User: Which surface of the target does this antibody Fv cover? The target is a DUF1659 domain-containing protein from Acidaminococcaceae.

Target: MAAVMNVLKRSLNVSIARGEDADGNPVSKTYTYSNVKPDAEPAKMLAAGKALGSLFDNEVTGFVVVERSSLTEE

Starting Fv: VH: EVQLVQSGAEVKKPGSSVKVSCKASGYTSTVNIFSWVRQAPGQGLEWMGEILISIGTIYYAQKFQGRVTITADESTSTAYMELSSLRSEDTAVYYCARLDLSEHGEMYWGQGTLVTVSS VL: NFMLTQPHSVSESPGKTVTISCTRSSGDIGLNYVQWYQQRPGSAPTTVIYRNTNRSSGVPDRFSGSIDSSSNSASLTISGLKTEDEADYYCQSYDLSSNRAVFGGGTKLTVL

Modelled complex:
């Protein structure tokens, strides 16, 4: 019996600087781009994240890929 | 220079579907958003949806959710928009527009495709 | 979700200056870049301004874009107005919280 991991959902999170809170701490807001191809290469995802971040007139503070997968038997 | 060439005008009956293509040429960047925007006679521009081809992300305007399907072929830099269950108010010029995210973030427009829905 | 509101029409004489406003209904106009498109009758739109202030290639320097945080608006200013500037003008921004492009309703510019 072989276990198989199947990607169910993949999202690319782009975080954008949004100033500071009342205490002066930096604040970011995360924007999620859903339905990313399950086989998208990391280099393509990073390039897309940078490009999507360029639509903001604020600094990008980070990129995160979030993936949800199932485990099944073949 | 980037050029977007769309498929030709179509005349359709109510209840049918139409599929419009948009091919980008003269372009080598790998990151693009292809948007579909329509304009009914005498009206403004109405965004329908978009696809980021390189990672497959697709978004639709709520008004068209369930009737519009946007697809793409990355190897040919071609995007497609299919609108189903056509009605007379879908008569419009359909534009594709490409946002080049790799350099200046500038939008380039296709020539438009007239879709006429008549009995 | 936000809307972009433009005046329906503006007019001015050749050689004069016109400003077309684009007001964002909620959230900061400065968060997301604003583009301006020109559409002559029977033609596809073309970009004249992108990323708030940048002129597209081939666009004369008498076209300029600006952002005003106090009124939460963007503006397209056309100086030295020519009859060839007669067109519809649309502003556009991107609502990235809902991943959608937002277009203004358009402004018809008449050069009298």
């Amino acid at each position: 019996m072989a276990a198989v991991m199947n990607v169910l959902k993949r999202s690319l999170n782009v975080s954008i600087a949004r100033g500071e809170d009342a205490d002066g701490n930096p604040v970011s807001k995360t924007y999620t781009y859903s339905n990313v191809k399950p086989d998208a290469e990391p280099a393509k995802m990073l390039a897309a994240g940078k490009a999507l971040g360029s639509l903001f007139d604020n600094e990008v503070t980070g990129f995160v890929v979030v993936e949800r997968s199932s485990l099944t038997e073949e | 220079e980037v050029q977007l060439v769309q498929s030709g005008a179509e005349v359709k009956k109510p209840g049918s579907s139409v599929k419009v293509s948009c091919k980008a040429s003269g372009y080598t960047s790998t990151v693009n958003i292809f948007s579909w925007v329509r304009q009914a006679p005498g009206q403004g521009l109405e965004w329908m949806g978009e696809i980021l081809i390189s990672i497959g992300t697709i978004y639709y305007a709520q008004k068209f959710q369930g009737r519009v399907t946007i697809t793409a072929d990355e190897s040919t830099s071609t995007a497609y928009m299919e609108l189903s269950s056509l009605r007379s108010e879908d008569t419009a010029v359909y534009y594709c527009a490409r946002l080049d995210l790799s350099e200046h973030g500038e939008m380039y427009w296709g020539q438009g495709t007239l879709v006429t829905v008549s009995s | 979700n936000f809307m972009l509101t433009q005046p329906h029409s503006v007019s001015e004489s050749p050689g004069k200056t016109v400003t077309i406003s684009c007001t964002r209904s909620s959230g900061d106009i400065g968060l997301n870049y604003v583009q301006w498109y020109q559409q002559r009758p029977g033609s596809a739109p073309t970009t004249v301004i992108y990323r708030n202030t940048n002129r597209s290639s081939g666009v004369p320097d008498r076209f300029s874009g600006s952002i005003d945080s106090s009124s939460n608006s963007a503006s397209l200013t056309i100086s030295g107005l020519k009859t060839e500037d007669e067109a519809d003008y649309y502003c556009q921004s991107y609502d990235l919280s809902s991943n959608r492009a937002v277009f203004g309703g358009g402004t018809k510019l008449t050069v009298l």

Advisor: It covers a largely hydrophobic helix face and the neighboring strands and loops. Structures and binding effects here are model predictions, so experiments might show otherwise. Numbering runs sequentially along each chain, and binder residues are labelled heavy or light.

User: What does methionine in place of light Leu96 do?

Advisor: This CDR-L3 leucine rests against target Tyr31, Leu55 and Phe56. The mutation is predicted to stabilize the complex, making this design the incumbent, the best so far. Methionine keeps those partners and reaches target Tyr33, probably through its longer, flexible chain.

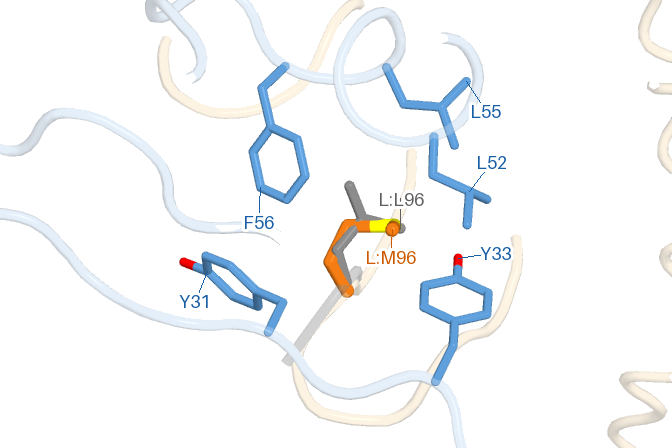
Light Leu96 (old, gray) and methionine (new, orange) lie near target Tyr31, Tyr33, Leu55 and Phe56 (blue). Dashes in these pictures mark polar contacts in a single prediction; some don't hold up in repeat predictions, and the text doesn't count them.

User: And tyrosine in place of light Asn32?

Advisor: In the incumbent, this CDR-L1 asparagine touches target Phe56. Tyrosine is computed to be unfavorable and is dropped. It keeps that contact and hydrogen-bonds to target Tyr31, so the contacts don't explain the result.

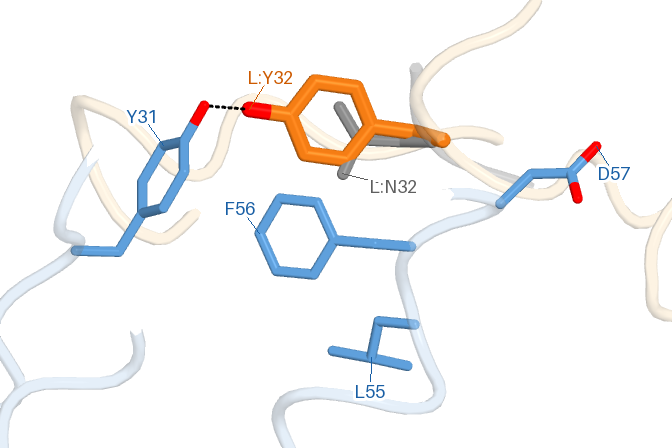
Tyrosine replaces light Asn32 near target Tyr31 and Phe56.

User: What about valine in place of light Asn32?

Advisor: Compared with asparagine against target Phe56, valine is predicted to boost binding, and it is kept. It also touches Phe56, while contacts shift elsewhere. A compact nonpolar group may suit this spot better than an amide or a bulky ring.

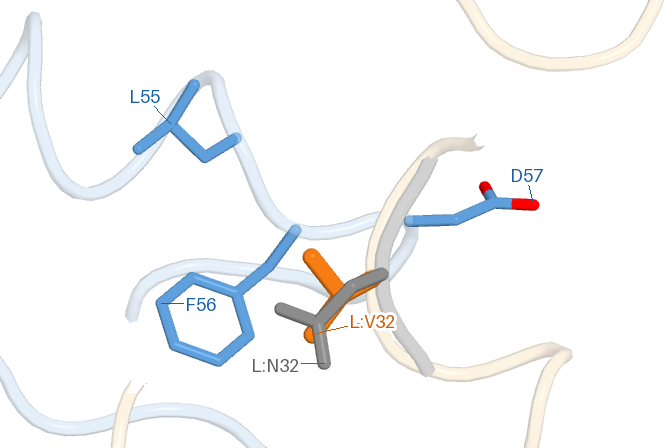
Valine replaces light Asn32 beside target Phe56.

User: How does phenylalanine in place of light Tyr33 fare?

Advisor: This CDR-L1 tyrosine lies along target Ser54 through Asp57, hydrogen-bonding to Asp57 and, backbone to backbone, to Leu55. Predicted binding is about unchanged, so the incumbent stays. Phenylalanine gives up only the Asp57 bond, suggesting the hydroxyl is dispensable.

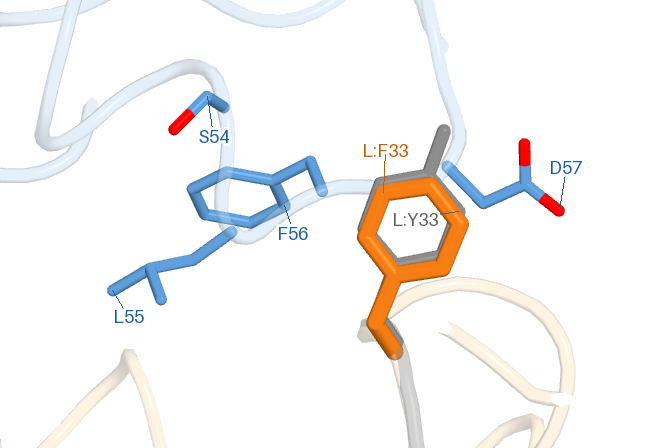
Phenylalanine replaces light Tyr33 near target Leu55 and Asp57.

User: Suppose a design has phenylalanine in place of heavy Tyr59, with glutamine, phenylalanine and arginine in place of light Gly30, Leu31 and Tyr33?

Advisor: Heavy Tyr59, in CDR-H2, contacts target Tyr33 and bonds to the Ser34 backbone. Light Gly30 grazes target Asp57, light Leu31 meets target Arg18, Phe56 and Asn58, and light Tyr33 sits as before. The set is expected to hurt and is discarded. Light Phe31 adds target Ile16, but the Ser34 bond disappears and arginine holds only target Leu55. Those losses may be responsible, though neither is isolated.

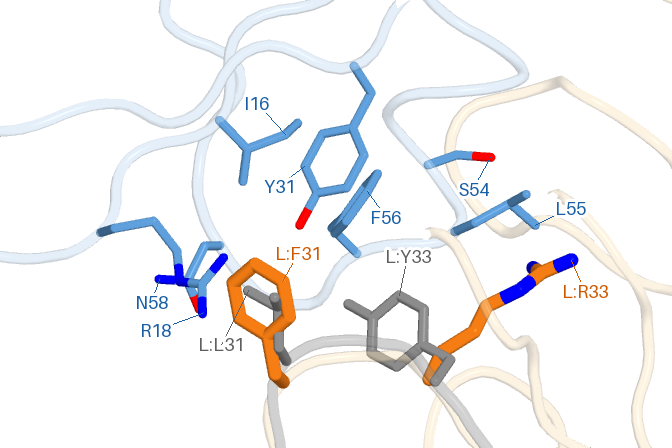
Phenylalanine and arginine replace light Leu31 and Tyr33 near target Ile16, Leu55 and Phe56.

User: And isoleucine in place of light Met96?

Advisor: Methionine now contacts target Tyr31, Leu55 and Phe56. This design is less likely to bind, by the model, so methionine stays. Isoleucine loses Leu55, perhaps because branching next to the backbone limits its reach.

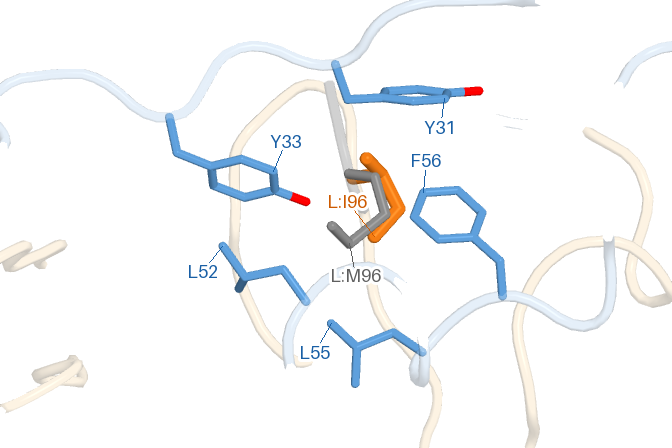
Isoleucine replaces light Met96 near target Tyr31, Leu55 and Phe56.

User: What happens with threonine in place of heavy Ile55?

Advisor: This CDR-H2 isoleucine nestles among target Val36, Met45 and Ala48, pairing backbones with Lys37. The mutation is predicted to destabilize the complex and is rejected. Threonine retains only Met45, and heavy Thr57 and Tyr59 lose packing, although heavy Ser54 gains contacts. A smaller, polar group probably fills this hydrophobic patch poorly.

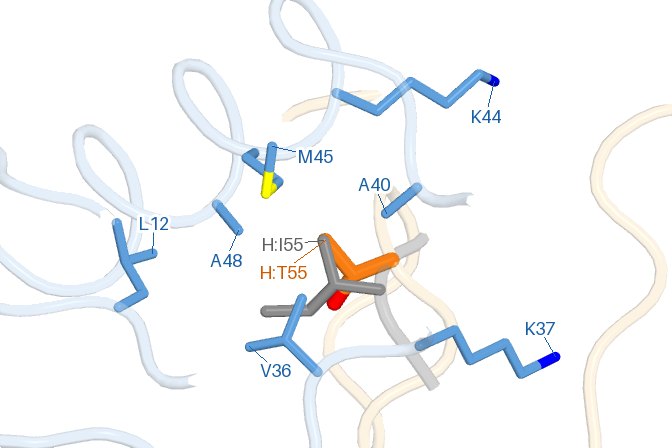
Threonine replaces heavy Ile55 near target Val36, Met45 and Ala48.

User: What of leucine, lysine and methionine in place of heavy Ile33, Leu52 and Ser54, plus isoleucine in place of light Ser97?

Advisor: Heavy Leu52, in CDR-H2, presses on target Tyr33 and Leu52. The others only skim the surface: heavy Ile33 at target Leu52, heavy Ser54 at target Lys37, Lys44 and Ala48, and light Ser97 at target Tyr31. The combination is predicted to diminish binding sharply, and the incumbent stands. Methionine reaches target Lys44 and Ala47, while lysine keeps the old leucine's neighbors. Burying its charge there could be costly, but the other mutations may share the blame.

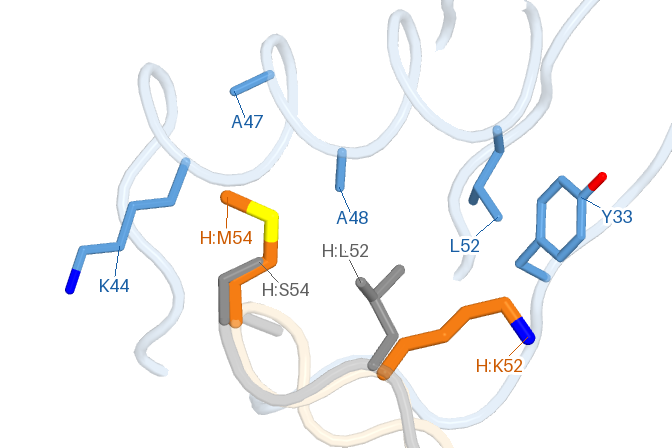
Lysine and methionine replace heavy Leu52 and Ser54 near target Tyr33, Lys44 and Leu52.

User: And valine, glutamate and tyrosine in place of heavy Ile55, Tyr59 and Leu101, with serine in place of light Met96?

Advisor: Heavy Leu101, in CDR-H3, touches target Ala51; the others sit as described. This design is computed to be strongly unfavorable and is set aside. Valine trades target Val36 for Lys44 and tyrosine adds target Ser54, but glutamate has no lasting contact and serine misses target Leu55. Lost hydrophobic packing on both chains is a plausible cause.

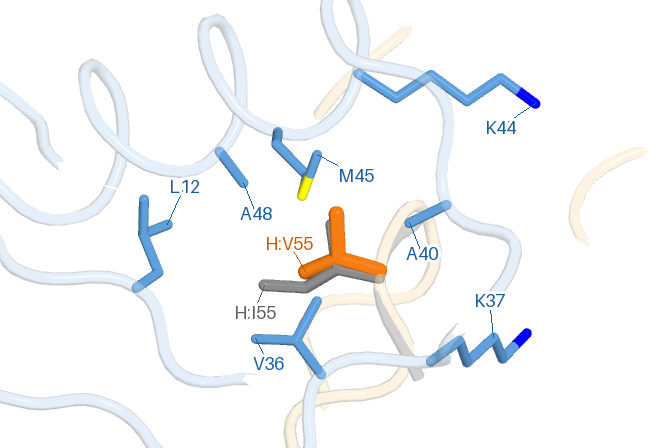
Valine replaces heavy Ile55 near target Val36, Lys44 and Met45.

User: How about tyrosine in place of light Leu31?

Advisor: Leucine meets target Arg18, Phe56 and Asn58 and pairs backbones with Asp57. The mutation is computed to be roughly neutral and isn't kept. Tyrosine adds target Ile16, Tyr31 and a bond to the Ala17 backbone, so extra contacts need not improve predicted binding.

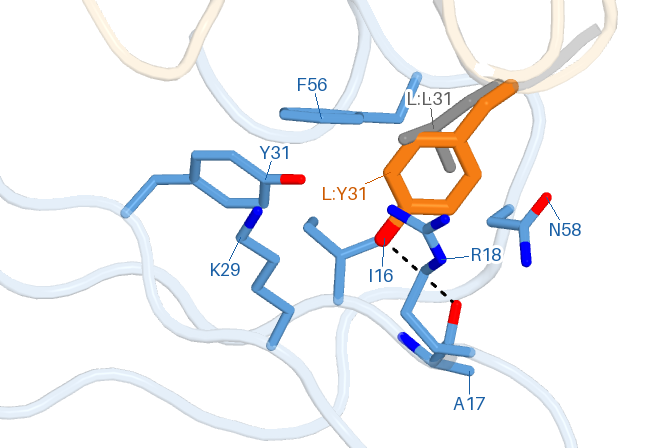
Tyrosine replaces light Leu31 near target Ile16, Ala17 and Arg18.

User: What about phenylalanine, aspartate and histidine in place of light Tyr33, Ser97 and Asn99?

Advisor: The tyrosine spans target Ser54 through Asp57. In CDR-L3, the serine brushes target Tyr31, and the asparagine contacts target Tyr33 and the Thr32 backbone. Together the mutations are expected to help, giving a new incumbent. Aspartate forms a salt bridge with target Lys29, while histidine preserves asparagine's contacts. Since phenylalanine alone is neutral, the charge pair is a likely contributor, though it isn't tested separately.

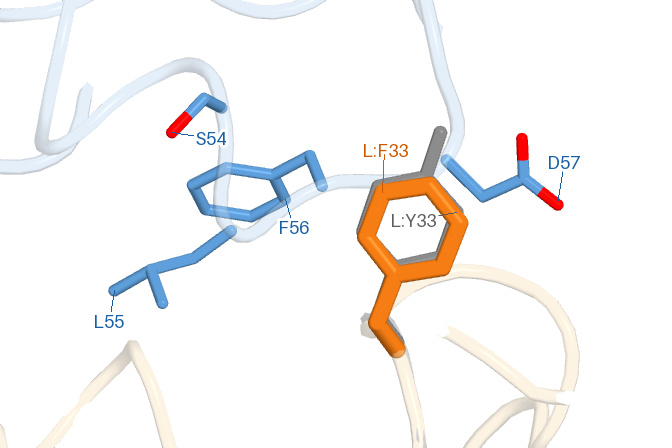
Phenylalanine replaces light Tyr33 alongside target Ser54 through Asp57.

User: And histidine in place of light Phe33?

Advisor: Phenylalanine covers that same target stretch. Predicted binding hardly moves, and the incumbent remains. Histidine hydrogen-bonds to target Asp57 and the Ser54 and Leu55 backbones, perhaps just repaying the cost of taking a polar ring out of water.

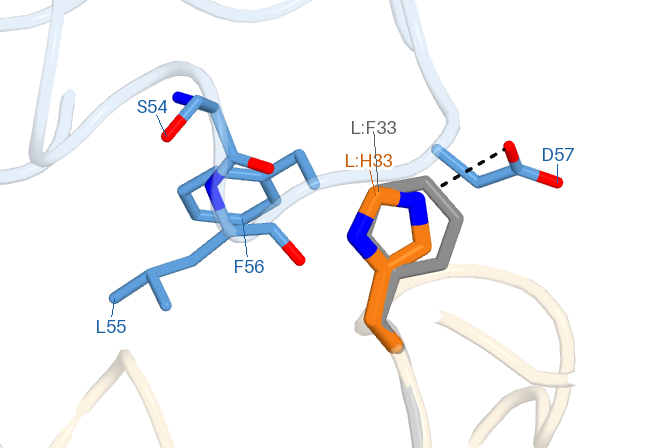
Histidine replaces light Phe33 near target Ser54, Leu55 and Asp57.

User: What does tyrosine in place of light Phe33 do here?

Advisor: Against phenylalanine on target Ser54 through Asp57, the reversal is expected neither to help nor to hurt, so phenylalanine stays. The Asp57 bond returns, again suggesting that the ring matters more than its polar group.

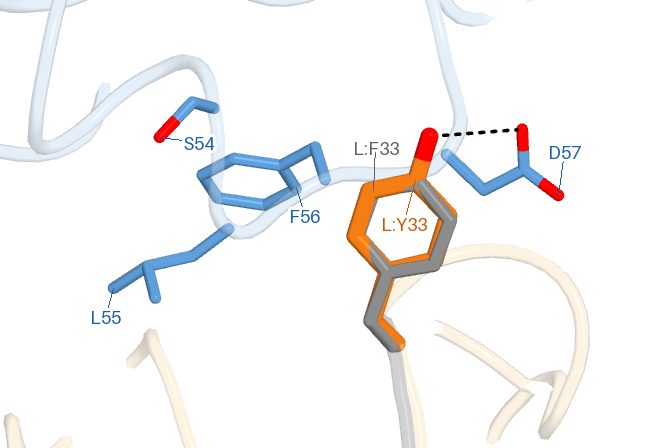
Tyrosine replaces light Phe33 beside target Phe56 and Asp57.

User: How do leucine and valine in place of heavy Ser54 and Thr57 fare, with serine and tryptophan in place of light Gly30 and Tyr94?

Advisor: Heavy Ser54 and light Gly30 make only glancing contact, heavy Thr57 bonds to the target Ser34 backbone, and light Tyr94 leans on target Leu55. This design is more likely to bind, by the model, and becomes the incumbent. Leucine lies against target Lys44 and Ala48, valine against Val36, and tryptophan against Leu55. Added nonpolar packing by CDR-H2 may outweigh the loss of threonine's bond and of heavy Glu74's salt bridges to target Lys37 and Lys44, but no single mutation can be credited.

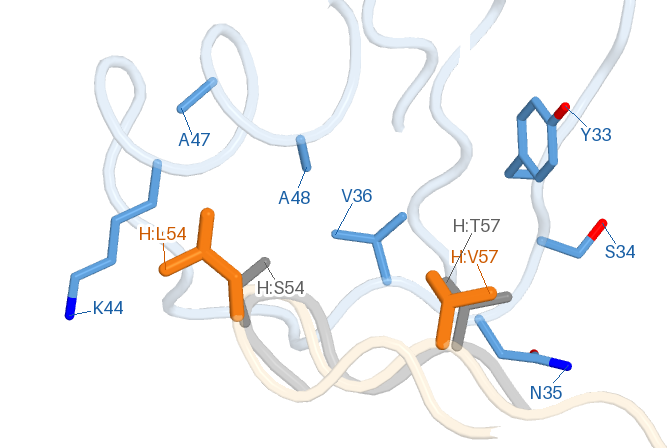
Leucine and valine replace heavy Ser54 and Thr57 near target Val36, Lys44 and Ala48.

User: And tyrosine in place of heavy Asn32, with glycine and asparagine in place of light Ser30 and Trp94?

Advisor: Heavy Asn32 has no stable contact, light Ser30 grazes target Asp57, and light Trp94 touches target Leu55. The computed effect is about neutral, leaving the incumbent in place. Light Asn94 scarcely reaches Leu55, and the others gain nothing. A ring there may be optional, unless the mutations offset one another.

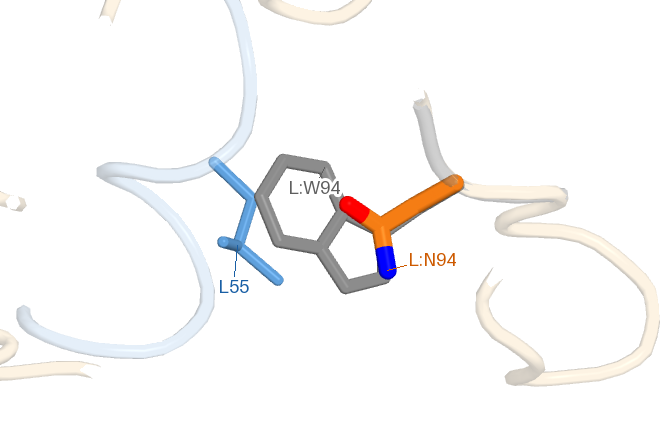
Asparagine replaces light Trp94 near target Leu55.

User: What about asparagine in place of heavy His104?

Advisor: This CDR-H3 histidine has no persistent partner on the target. Predicted binding is much the same, so histidine stays. Asparagine finds no partner either, which probably explains the result.

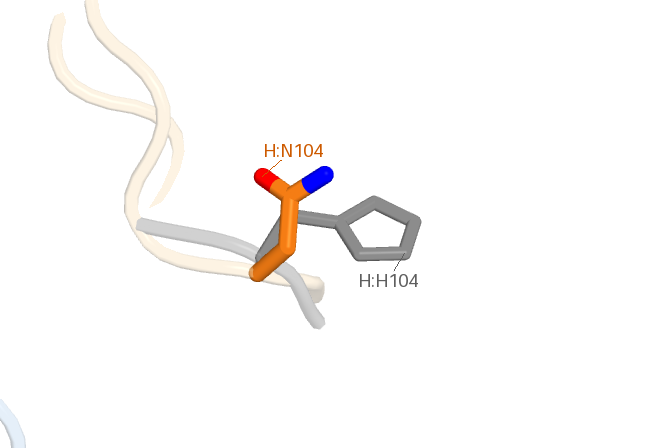
Asparagine replaces heavy His104, with no target residue close enough to show.

User: Which design is best overall?

Advisor: The incumbent, which is predicted to bind far better than the start. It carries heavy Leu54 and Val57 with light Ser30, Val32, Phe33, Trp94, Met96, Asp97 and His99.

Final Fv: VH: EVQLVQSGAEVKKPGSSVKVSCKASGYTSTVNIFSWVRQAPGQGLEWMGEILILIGVIYYAQKFQGRVTITADESTSTAYMELSSLRSEDTAVYYCARLDLSEHGEMYWGQGTLVTVSS VL: NFMLTQPHSVSESPGKTVTISCTRSSGDISLVFVQWYQQRPGSAPTTVIYRNTNRSSGVPDRFSGSIDSSSNSASLTISGLKTEDEADYYCQSWDMDSHRAVFGGGTKLTVL

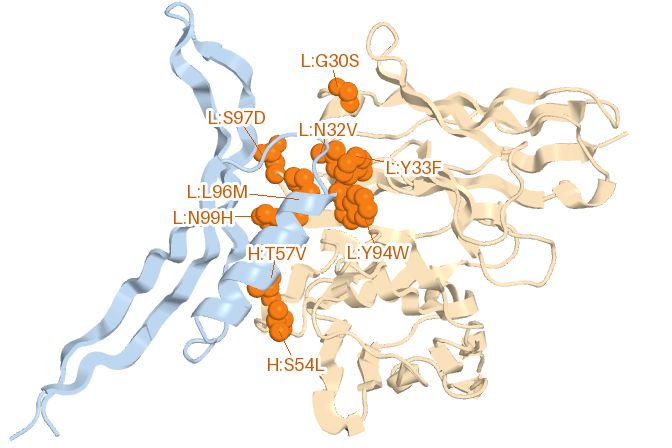
The final complex shows the target in pale blue and the binder in pale orange, with mutated side chains as orange spheres.

User: What does this target want from a binder?

Advisor: The predictions favor nonpolar coverage of two patches. Around target Leu55 and Phe56, they favor compact valine at light 32, flexible methionine at light 96 and an aromatic ring at light 33. Across target Val36, Met45, Ala48 and Leu52, they favor aliphatic side chains at heavy 52, 54, 55 and 57, though only 55 is tested alone.

The best design also pairs the backbones of heavy Ile55 with target Lys37 and light Leu31 with target Asp57. Heavy Tyr59 bonds to target Ser34, and acidic light Asp97 meets target Lys29.

The predictions disfavor tyrosine at light 32, isoleucine at light 96 and threonine at heavy 55. Less certainly, because the evidence comes from combined mutations, they argue against charges at heavy 52, heavy 59 and light 33.